# Reviewing minibinder edits against a DUF1249 domain-containing protein

The target is a DUF1249 domain-containing protein from a Xanthomonadales bacterium.

Target sequence: MITNPVKNKIRKSEIVNPKCLTLRHENNFVMLQLLLPNHFKTGEKYISTAKNRPRLVMKIINCYKYTTEIIMNYEFDSQSSEEINIKIYHDAQLAEIVYCTDVQKFIRLLGPKVCPQIHKKTRTTLNTFLQKWLNFLLAKGYSGHLWQLIS

Starting binder: LVSIAFILGVMQYRLVEAIIKKYNLDINNPKDVERLKKEAKKKFDEFFDEDEFFDDEDDEEDRKFFVKFVIKRFGDSKIVRIFLKIFYGL

Backbone model:
Amino acid sequence: MITNPVKNKIRKSEIVNPKCLTLRHENNFVMLQLLLPNHFKTGEKYISTAKNRPRLVMKIINCYKYTTEIIMNYEFDSQSSEEINIKIYHDAQLAEIVYCTDVQKFIRLLGPKVCPQIHKKTRTTLNTFLQKWLNFLLAKGYSGHLWQLIS
Amino acid sequence: LVSIAFILGVMQYRLVEAIIKKYNLDINNPKDVERLKKEAKKKFDEFFDEDEFFDDEDDEEDRKFFVKFVIKRFGDSKIVRIFLKIFYGL
Repeated sequence: MITNPVKNKIRKSEIVNPKCLTLRHENNFVMLQLLLPNHFKTGEKYISTAKNRPRLVMKIINCYKYTTEIIMNYEFDSQSSEEINIKIYHDAQLAEIVYCTDVQKFIRLLGPKVCPQIHKKTRTTLNTFLQKWLNFLLAKGYSGHLWQLIS
Repeated sequence: LVSIAFILGVMQYRLVEAIIKKYNLDINNPKDVERLKKEAKKKFDEFFDEDEFFDDEDDEEDRKFFVKFVIKRFGDSKIVRIFLKIFYGL
């Protein structure tokens, strides 16, 4: 008789297929639900209070009934930090990076030879980065209870 | 062409810029350059765990490509050259 821990590991290992693109967005949604404040409104700005960790800044850009758009970045320097733009689809339970400033500028430098496959690969890489980053933040002790509203 | 290493490399460059501004460092002063190196590596380690983000450094081509991009995007400046020396050994 075999216990159930293997079944859970199988779900995690299936991220590689085209079906797994949706699972990545679902996993990012779940991790964001653990990381975000329980309640927030359009225009609010938060700074993280996790102990002995770099401060994260979160800006709530738009909070609609079915979607939310946020920007996250490390506080270190208010201007030079790369801003990570994330869109959350509440009813679909998905989250994705939609914008990352210098990556977008790199894509524009490729010019008219950018094809849909390059865009798709770029989005896949960005959302793999998001998955790794959210997992790192949660492992280091950032959480939805550790934010301070600052405007 | 866009890899995790590329994304992190851009963030390393922005971190170098931010440290120079925050501490008003003179990049012509060797003591300030050494301080920049120490602070940039310390801060980057605090921001990201390299073991989780860099798989195999399989990507000498991605490394070379990123170096060319940095020079094209940000210019062939002393700041860019110091950045490349700190994080890329150039």

All structures and outcomes here are computed predictions, and real binding may differ.

## Round 1: I4->T and F47->L

With I4->T and F47->L, the binder scores below the starting design, which remains the baseline. In the binder's first helix, I4 rests against target T128 and F129, whereas the smaller, more polar threonine only grazes T125 and F129. In the second helix, L47 keeps phenylalanine's contacts with target P54, Y74 and F76, including the backbone hydrogen bond to Y74. Lost nonpolar contact at position 4 is a plausible cost, though the edits are not separated.

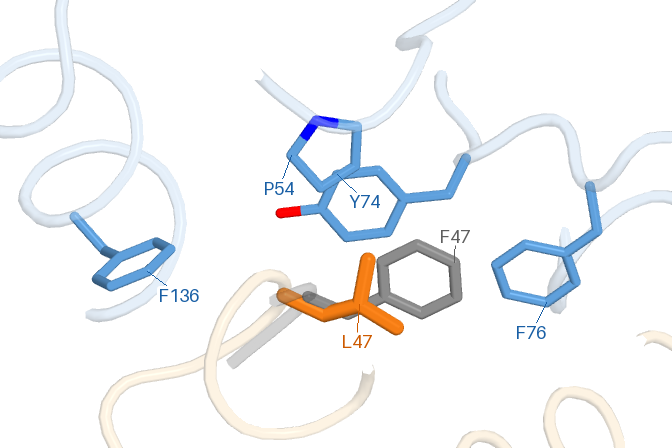
F47->L beside target P54, Y74, F76 and F136, with the old side chain gray, the new one orange and target residues blue. These views use one predicted model apiece and draw its polar contacts as dashes; only those that persist from model to model count as bonds in the text.

## Round 2: D49->P and E52->R

The loop edits D49->P and E52->R also score below the baseline. Proline extends position 49's contact from target F136 to K132 and W133, but R52 loses glutamate's backbone hydrogen bond to K132. The pose shifts, and binder F48 leaves target F129 and W133. A stiffer loop, or a positive charge near the target's lysine, may be responsible.

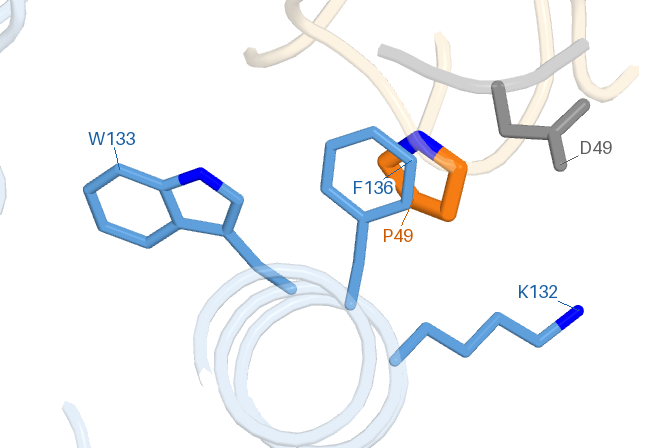
D49->P with target K132, W133 and F136.

## Round 3: I4->N, L15->R, D49->F and F69->I

Together, I4->N, L15->R, D49->F and F69->I score far below the baseline. N4 trades nonpolar packing for a hydrogen bond to target T125, and R15 brings a charge against the target's aromatic Y74, F76 and F129. F49 finds no lasting partner, while I69 preserves contact with target F106 and L109. The binder moves and its I7 leaves target L126 and F129, suggesting that this greasy patch is poorly served by polar replacements.

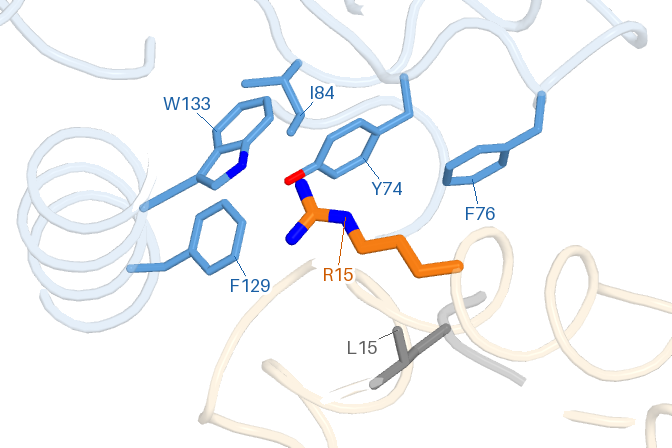
L15->R near target Y74, F76, I84, F129 and W133, with the old binder overlaid on the new pose.

## Round 4: M11->T, R14->D, F47->H and F74->K

The variant carrying M11->T, R14->D, F47->H and F74->K scores below the baseline. Threonine appears too short to reach target E82, I84 and F129 as methionine does. D14 replaces a salt bridge to target D102 with a negative charge close to both D102 and E82. H47 stays in place without the backbone hydrogen bond to target Y74, and the binder's K74 reaches target F106 and L109. Lost packing and charge repulsion could both contribute.

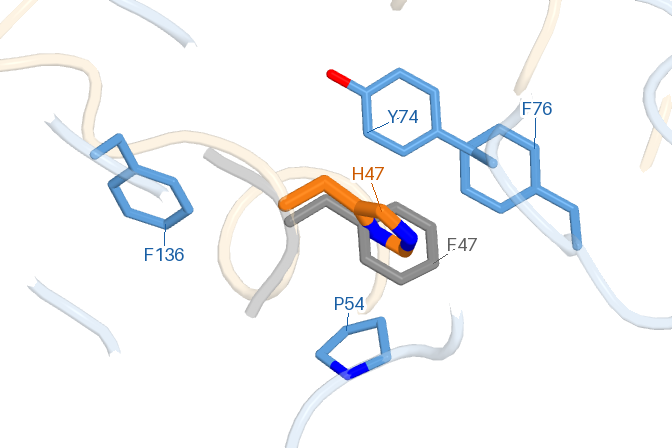
F47->H among target P54, Y74, F76 and F136.

## Round 5: L1->I, I7->W, D49->M and R73->Y

Combining L1->I, I7->W, D49->M and R73->Y gives a design that scores far below the baseline. W7 gives up target L126, reaches I84, C100 and V103, and hydrogen-bonds to E82. Its bulk may displace neighbors, since binder M11 loses target F129 and binder V2 loses its backbone hydrogen bond to T125. Y73 forfeits the salt bridge to target D102, and I1 and M49 make only glancing contact.

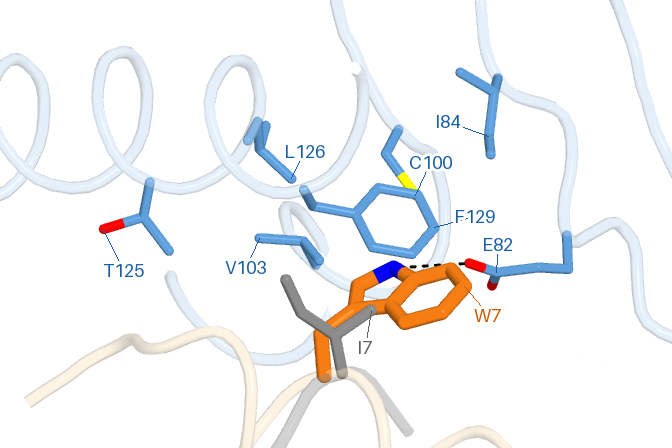
I7->W surrounded by target E82, I84, C100, V103, L126 and F129.

## Round 6: F47->M and E52->Y

The pair F47->M and E52->Y scores above the baseline and is carried forward. Flexible methionine maintains the contacts with target P54, Y74 and F76, along with the backbone hydrogen bond. Y52 keeps its own backbone bond to target K132 and now lies against that residue, as does binder I4. An aromatic ring suits the long hydrocarbon stem of lysine, which may explain the gain, although either edit could be responsible.

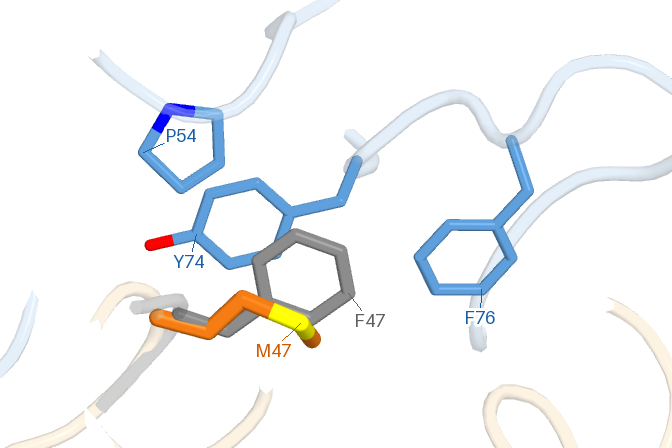
F47->M against target P54, Y74 and F76.

## Round 7: R14->A, L15->A, A18->L and F69->N

R14->A, L15->A, A18->L and F69->N score about level with the baseline, which stays unchanged. A14 loses the salt bridge to target D102 and the backbone hydrogen bond to Q79. A15 no longer reaches target F76, though L18 still covers it, and N69 lets go of F106 and L109. In a shifted pose, binder V2 and F6 pick up target I107. Such gains may offset the losses, so the salt bridge does not look indispensable.

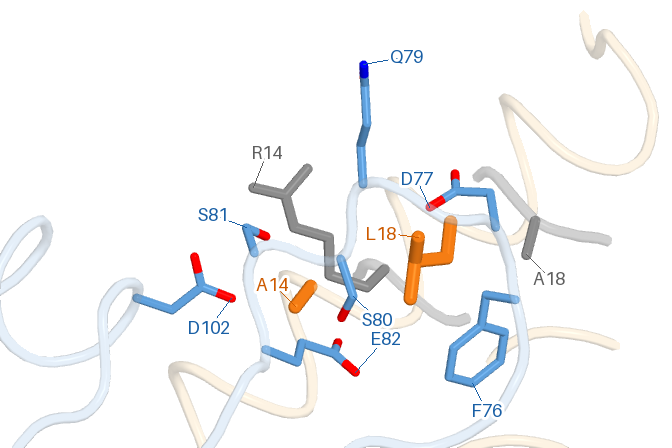
A18->L and R14->A near target F76, D77, Q79, E82 and D102.

## Round 8: D51->T, F53->I, E57->Q and F65->V

With D51->T, F53->I, E57->Q and F65->V, the design scores far below the baseline. Positions 51 and 57 have no stable target contact before or after. The loop's F53, however, nestles among target F129, K132, W133 and F136, and isoleucine holds none of them. In the third helix, V65 only brushes target F106, which phenylalanine contacts firmly. Removing these rings, especially the well-embedded F53, is the likeliest cause.

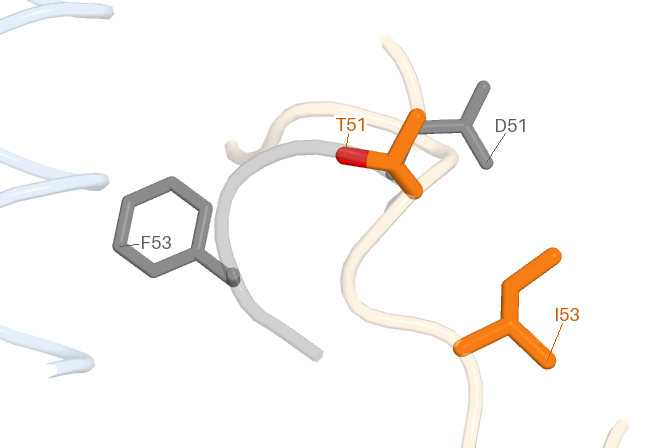
F53->I and D51->T, with the old binder overlaid on the new pose and no target residue near enough to draw.

## Round 9: I7->M and M47->L

Though chemically conservative, I7->M and M47->L score far below the baseline. M7 retains target F129 but exchanges L126 for I84, while L47 keeps methionine's partners. Elsewhere, binder R14 loses its salt bridge and binder I4 leaves target K132. Isoleucine's branched shape may help seat the first helix, but these contacts do not fully explain so large a drop.

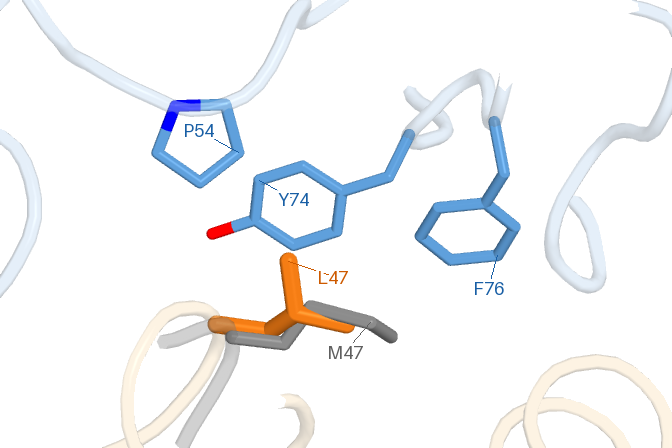
M47->L beside target P54, Y74 and F76.

## Round 10: I4->S, E17->N, K22->N and R73->E

The set I4->S, E17->N, K22->N and R73->E scores below the baseline, and the pose shifts. Small, polar S4 loses target F129 and only skims K132. N17 drops a hydrogen bond to target Q79, and N22 swaps a salt bridge with D77 for a hydrogen bond to the F76 backbone. E73 touches target L109 but cannot pair with D102. The cost may be shared between thinner packing and lost charge pairs.

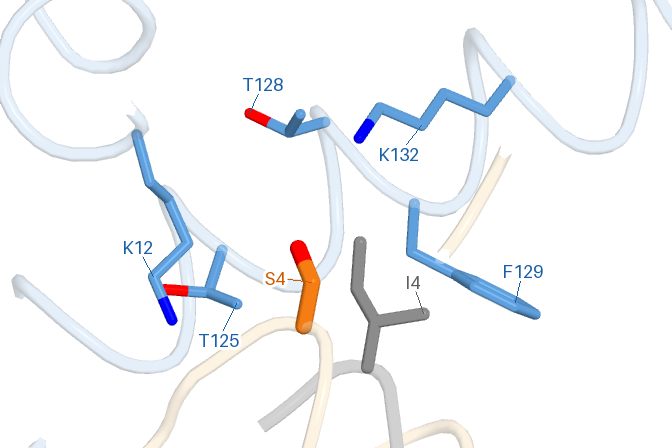
I4->S near target K12, T125, T128, F129 and K132.

## Round 11: V2->I and M11->F

V2->I and M11->F score above the baseline, and both edits are kept. Near the binder's N-terminus, I2 preserves the backbone hydrogen bond to target T125 and contact with V103, trading F106 and T122 for I107. F11 retains target E82 and I84 and adds Y74, S81 and F129. A broad ring plausibly fills this partly aromatic site better than methionine. Binder Y52 also gains contact with target F136.

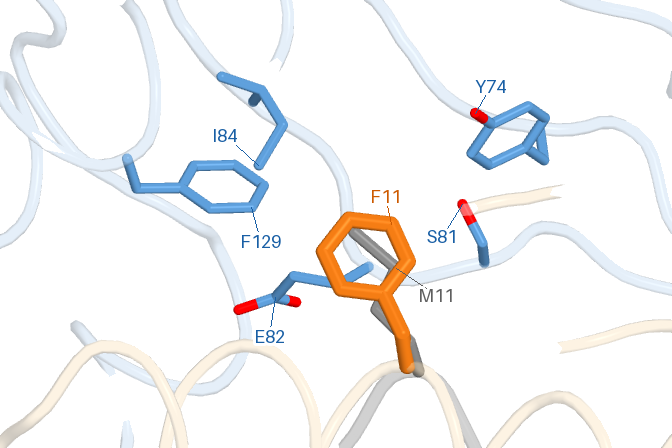
M11->F among target Y74, S81, E82, I84 and F129.

## Round 12: K43->E and F48->Y

After K43->E and F48->Y, the binder scores far below the baseline and can no longer be placed reliably on the target. Beforehand, K43 only grazes target P54, while F48 sits against Y74, F129 and W133. The charge reversal might disturb the binder's acidic loop nearby, or the new hydroxyl might fit poorly. Without a dependable pose, contacts cannot settle the question.

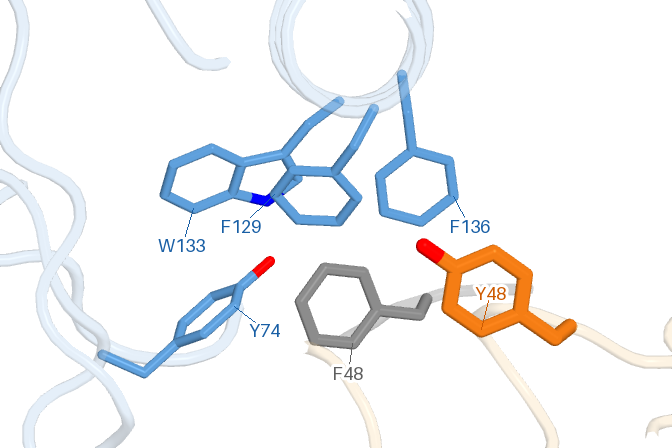
F48->Y with target Y74, F129, W133 and F136, the variant overlaid on the earlier design's pose.

## Round 13: Q12->R, F48->Y, F65->E and F69->L

Q12->R, F48->Y, F65->E and F69->L together score above the baseline and replace it. Y48 holds phenylalanine's contacts with target Y74, F129 and W133, so tyrosine is tolerated in this setting, which casts suspicion on K43->E in round 12. Position 12 still makes no lasting contact. E65 withdraws from target F106 to the fringe near L110 and K113, while L69 spans F106, L109 and L110.

The pose shifts, bringing binder I2 to target K121, F6 to I107 and I7 to T125. A better fit along these target helices may account for the gain, but no single edit can be credited.

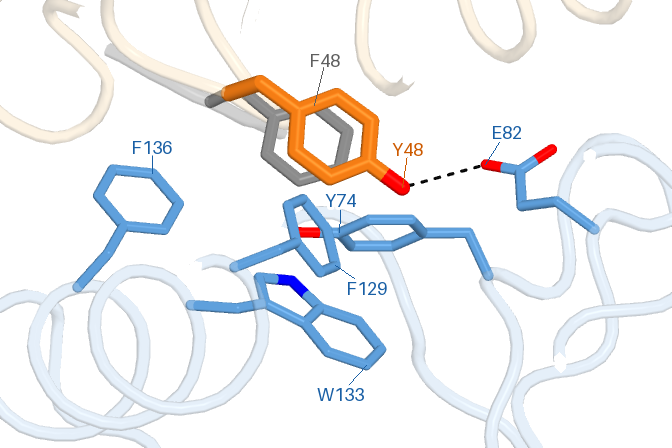
F48->Y beside target Y74, E82, F129, W133 and F136.

## Round 14: I4->F and M47->F

Introducing I4->F and M47->F leaves the design scoring below the baseline. F4 meets the same target residues as isoleucine, T128, F129 and K132, and F47 adds F76 to P54 and Y74. Yet binder I2 loses target K121, F11 loses I84 and Y52 loses A139. The larger rings may be nudging other side chains out of place.

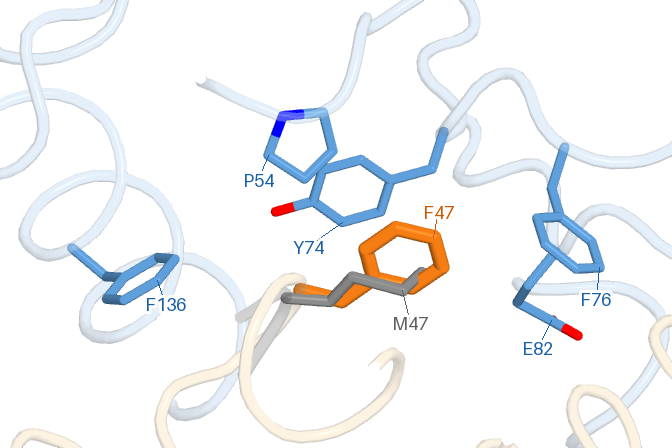
M47->F with target P54, Y74, F76, E82 and F136.

## Round 15: S3->N, R14->L, Y48->F and F54->L

The combination of S3->N, R14->L, Y48->F and F54->L scores below the baseline. Contacts at positions 3 and 48 are unchanged. L14 lies against the target's acidic E82 and D102 without arginine's salt bridge or its hydrogen bond to S80, and L54 loses a backbone hydrogen bond to target K132. These polar losses may matter, although round 7 absorbs the removal of R14 in a different setting.

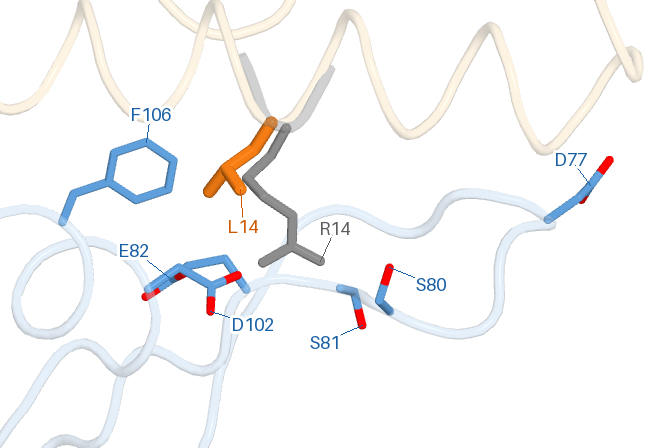
R14->L near target S80, S81, E82 and D102.

## Round 16: S3->D, R14->I, D56->G and E57->I

S3->D, R14->I, D56->G and E57->I score below the baseline too. D3, like serine, only skims target T125. I14 touches target S81, E82 and D102 but offers them no charge or side-chain hydrogen bond. G56 and I57 abandon the loop's hydrogen bonds to target R11 and K12 and its salt bridge to K121. The acidic loop residues seem useful beside this basic part of the target, though their effect is mixed with that of I14.

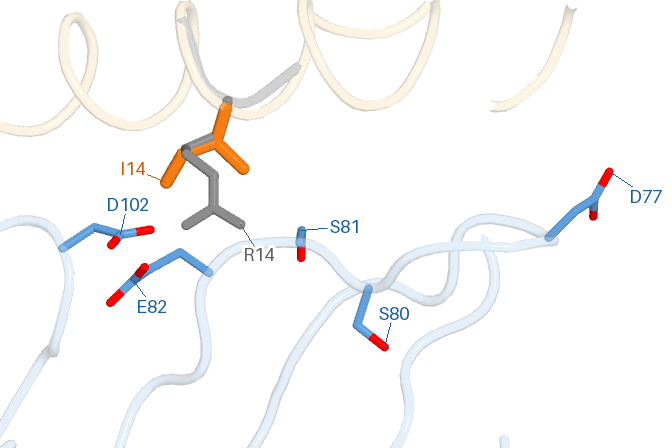
R14->I near target S80, S81, E82 and D102.

## Round 17: E46->M and F53->I

With E46->M and F53->I, the design scores far below the baseline. As in round 8, I53 loses target F129, K132, W133 and F136. This time the binder shifts so that M46 occupies that site, giving up its backbone hydrogen bond to target R53, while binder I2, F6 and V10 also lose contacts. Refilling the site with methionine apparently does not make up for the lost ring and the rearrangement.

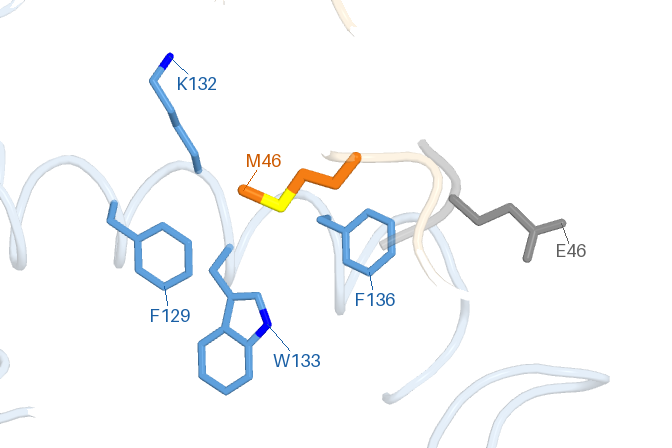
E46->M against target F129, K132, W133 and F136, with the old binder overlaid on the new pose.

## The resulting design

The best design comes from round 13 and carries V2->I, M11->F, Q12->R, F47->M, F48->Y, E52->Y, F65->E and F69->L. It scores far above the start, and its interface is predicted with confidence.

Final binder: LISIAFILGVFRYRLVEAIIKKYNLDINNPKDVERLKKEAKKKFDEMYDEDYFFDDEDDEEDRKEFVKLVIKRFGDSKIVRIFLKIFYGL

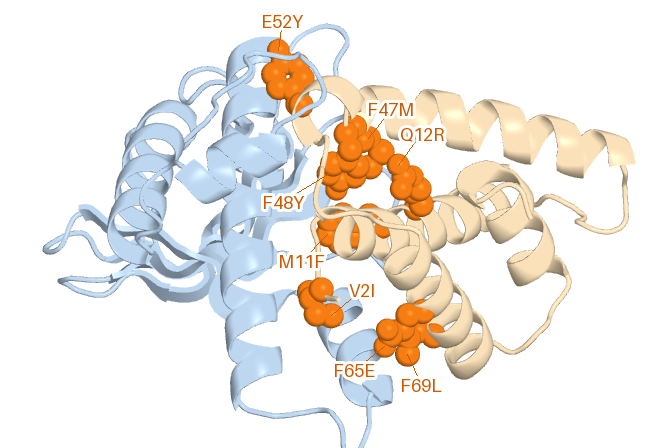
The whole final complex, with the target pale blue, the binder pale orange and side chains that differ from the start as orange spheres.

## What this target wants from a binder

The predictions favor a largely nonpolar interface around target F129, W133 and F136. The binder's loop covers it with aromatics: phenylalanine at 53, tyrosine at 52 and either at 48. From the N-terminus and first helix, isoleucines at 2, 4 and 7 follow the target helix bearing T125 and F129, and phenylalanine at 11 reaches target I84 and C100. On the flanks, the favored design sets M47 against target P54 and Y74, and L69 against target F106, L109 and L110.

At the rim, the predictions lean toward complementary charges, with binder R14 facing target D102 and binder D56 and E57 near target R11 and K121.

Because edits come in groups, the cautions are inferences. The modelled results argue most strongly against replacing F53 with isoleucine. They also discourage polar or aromatic residues at 4, tryptophan or methionine at 7, a short polar residue at 11, and acids at 14 or 43. Added contacts at one position count for little when the rest of the binder is predicted to slip out of place.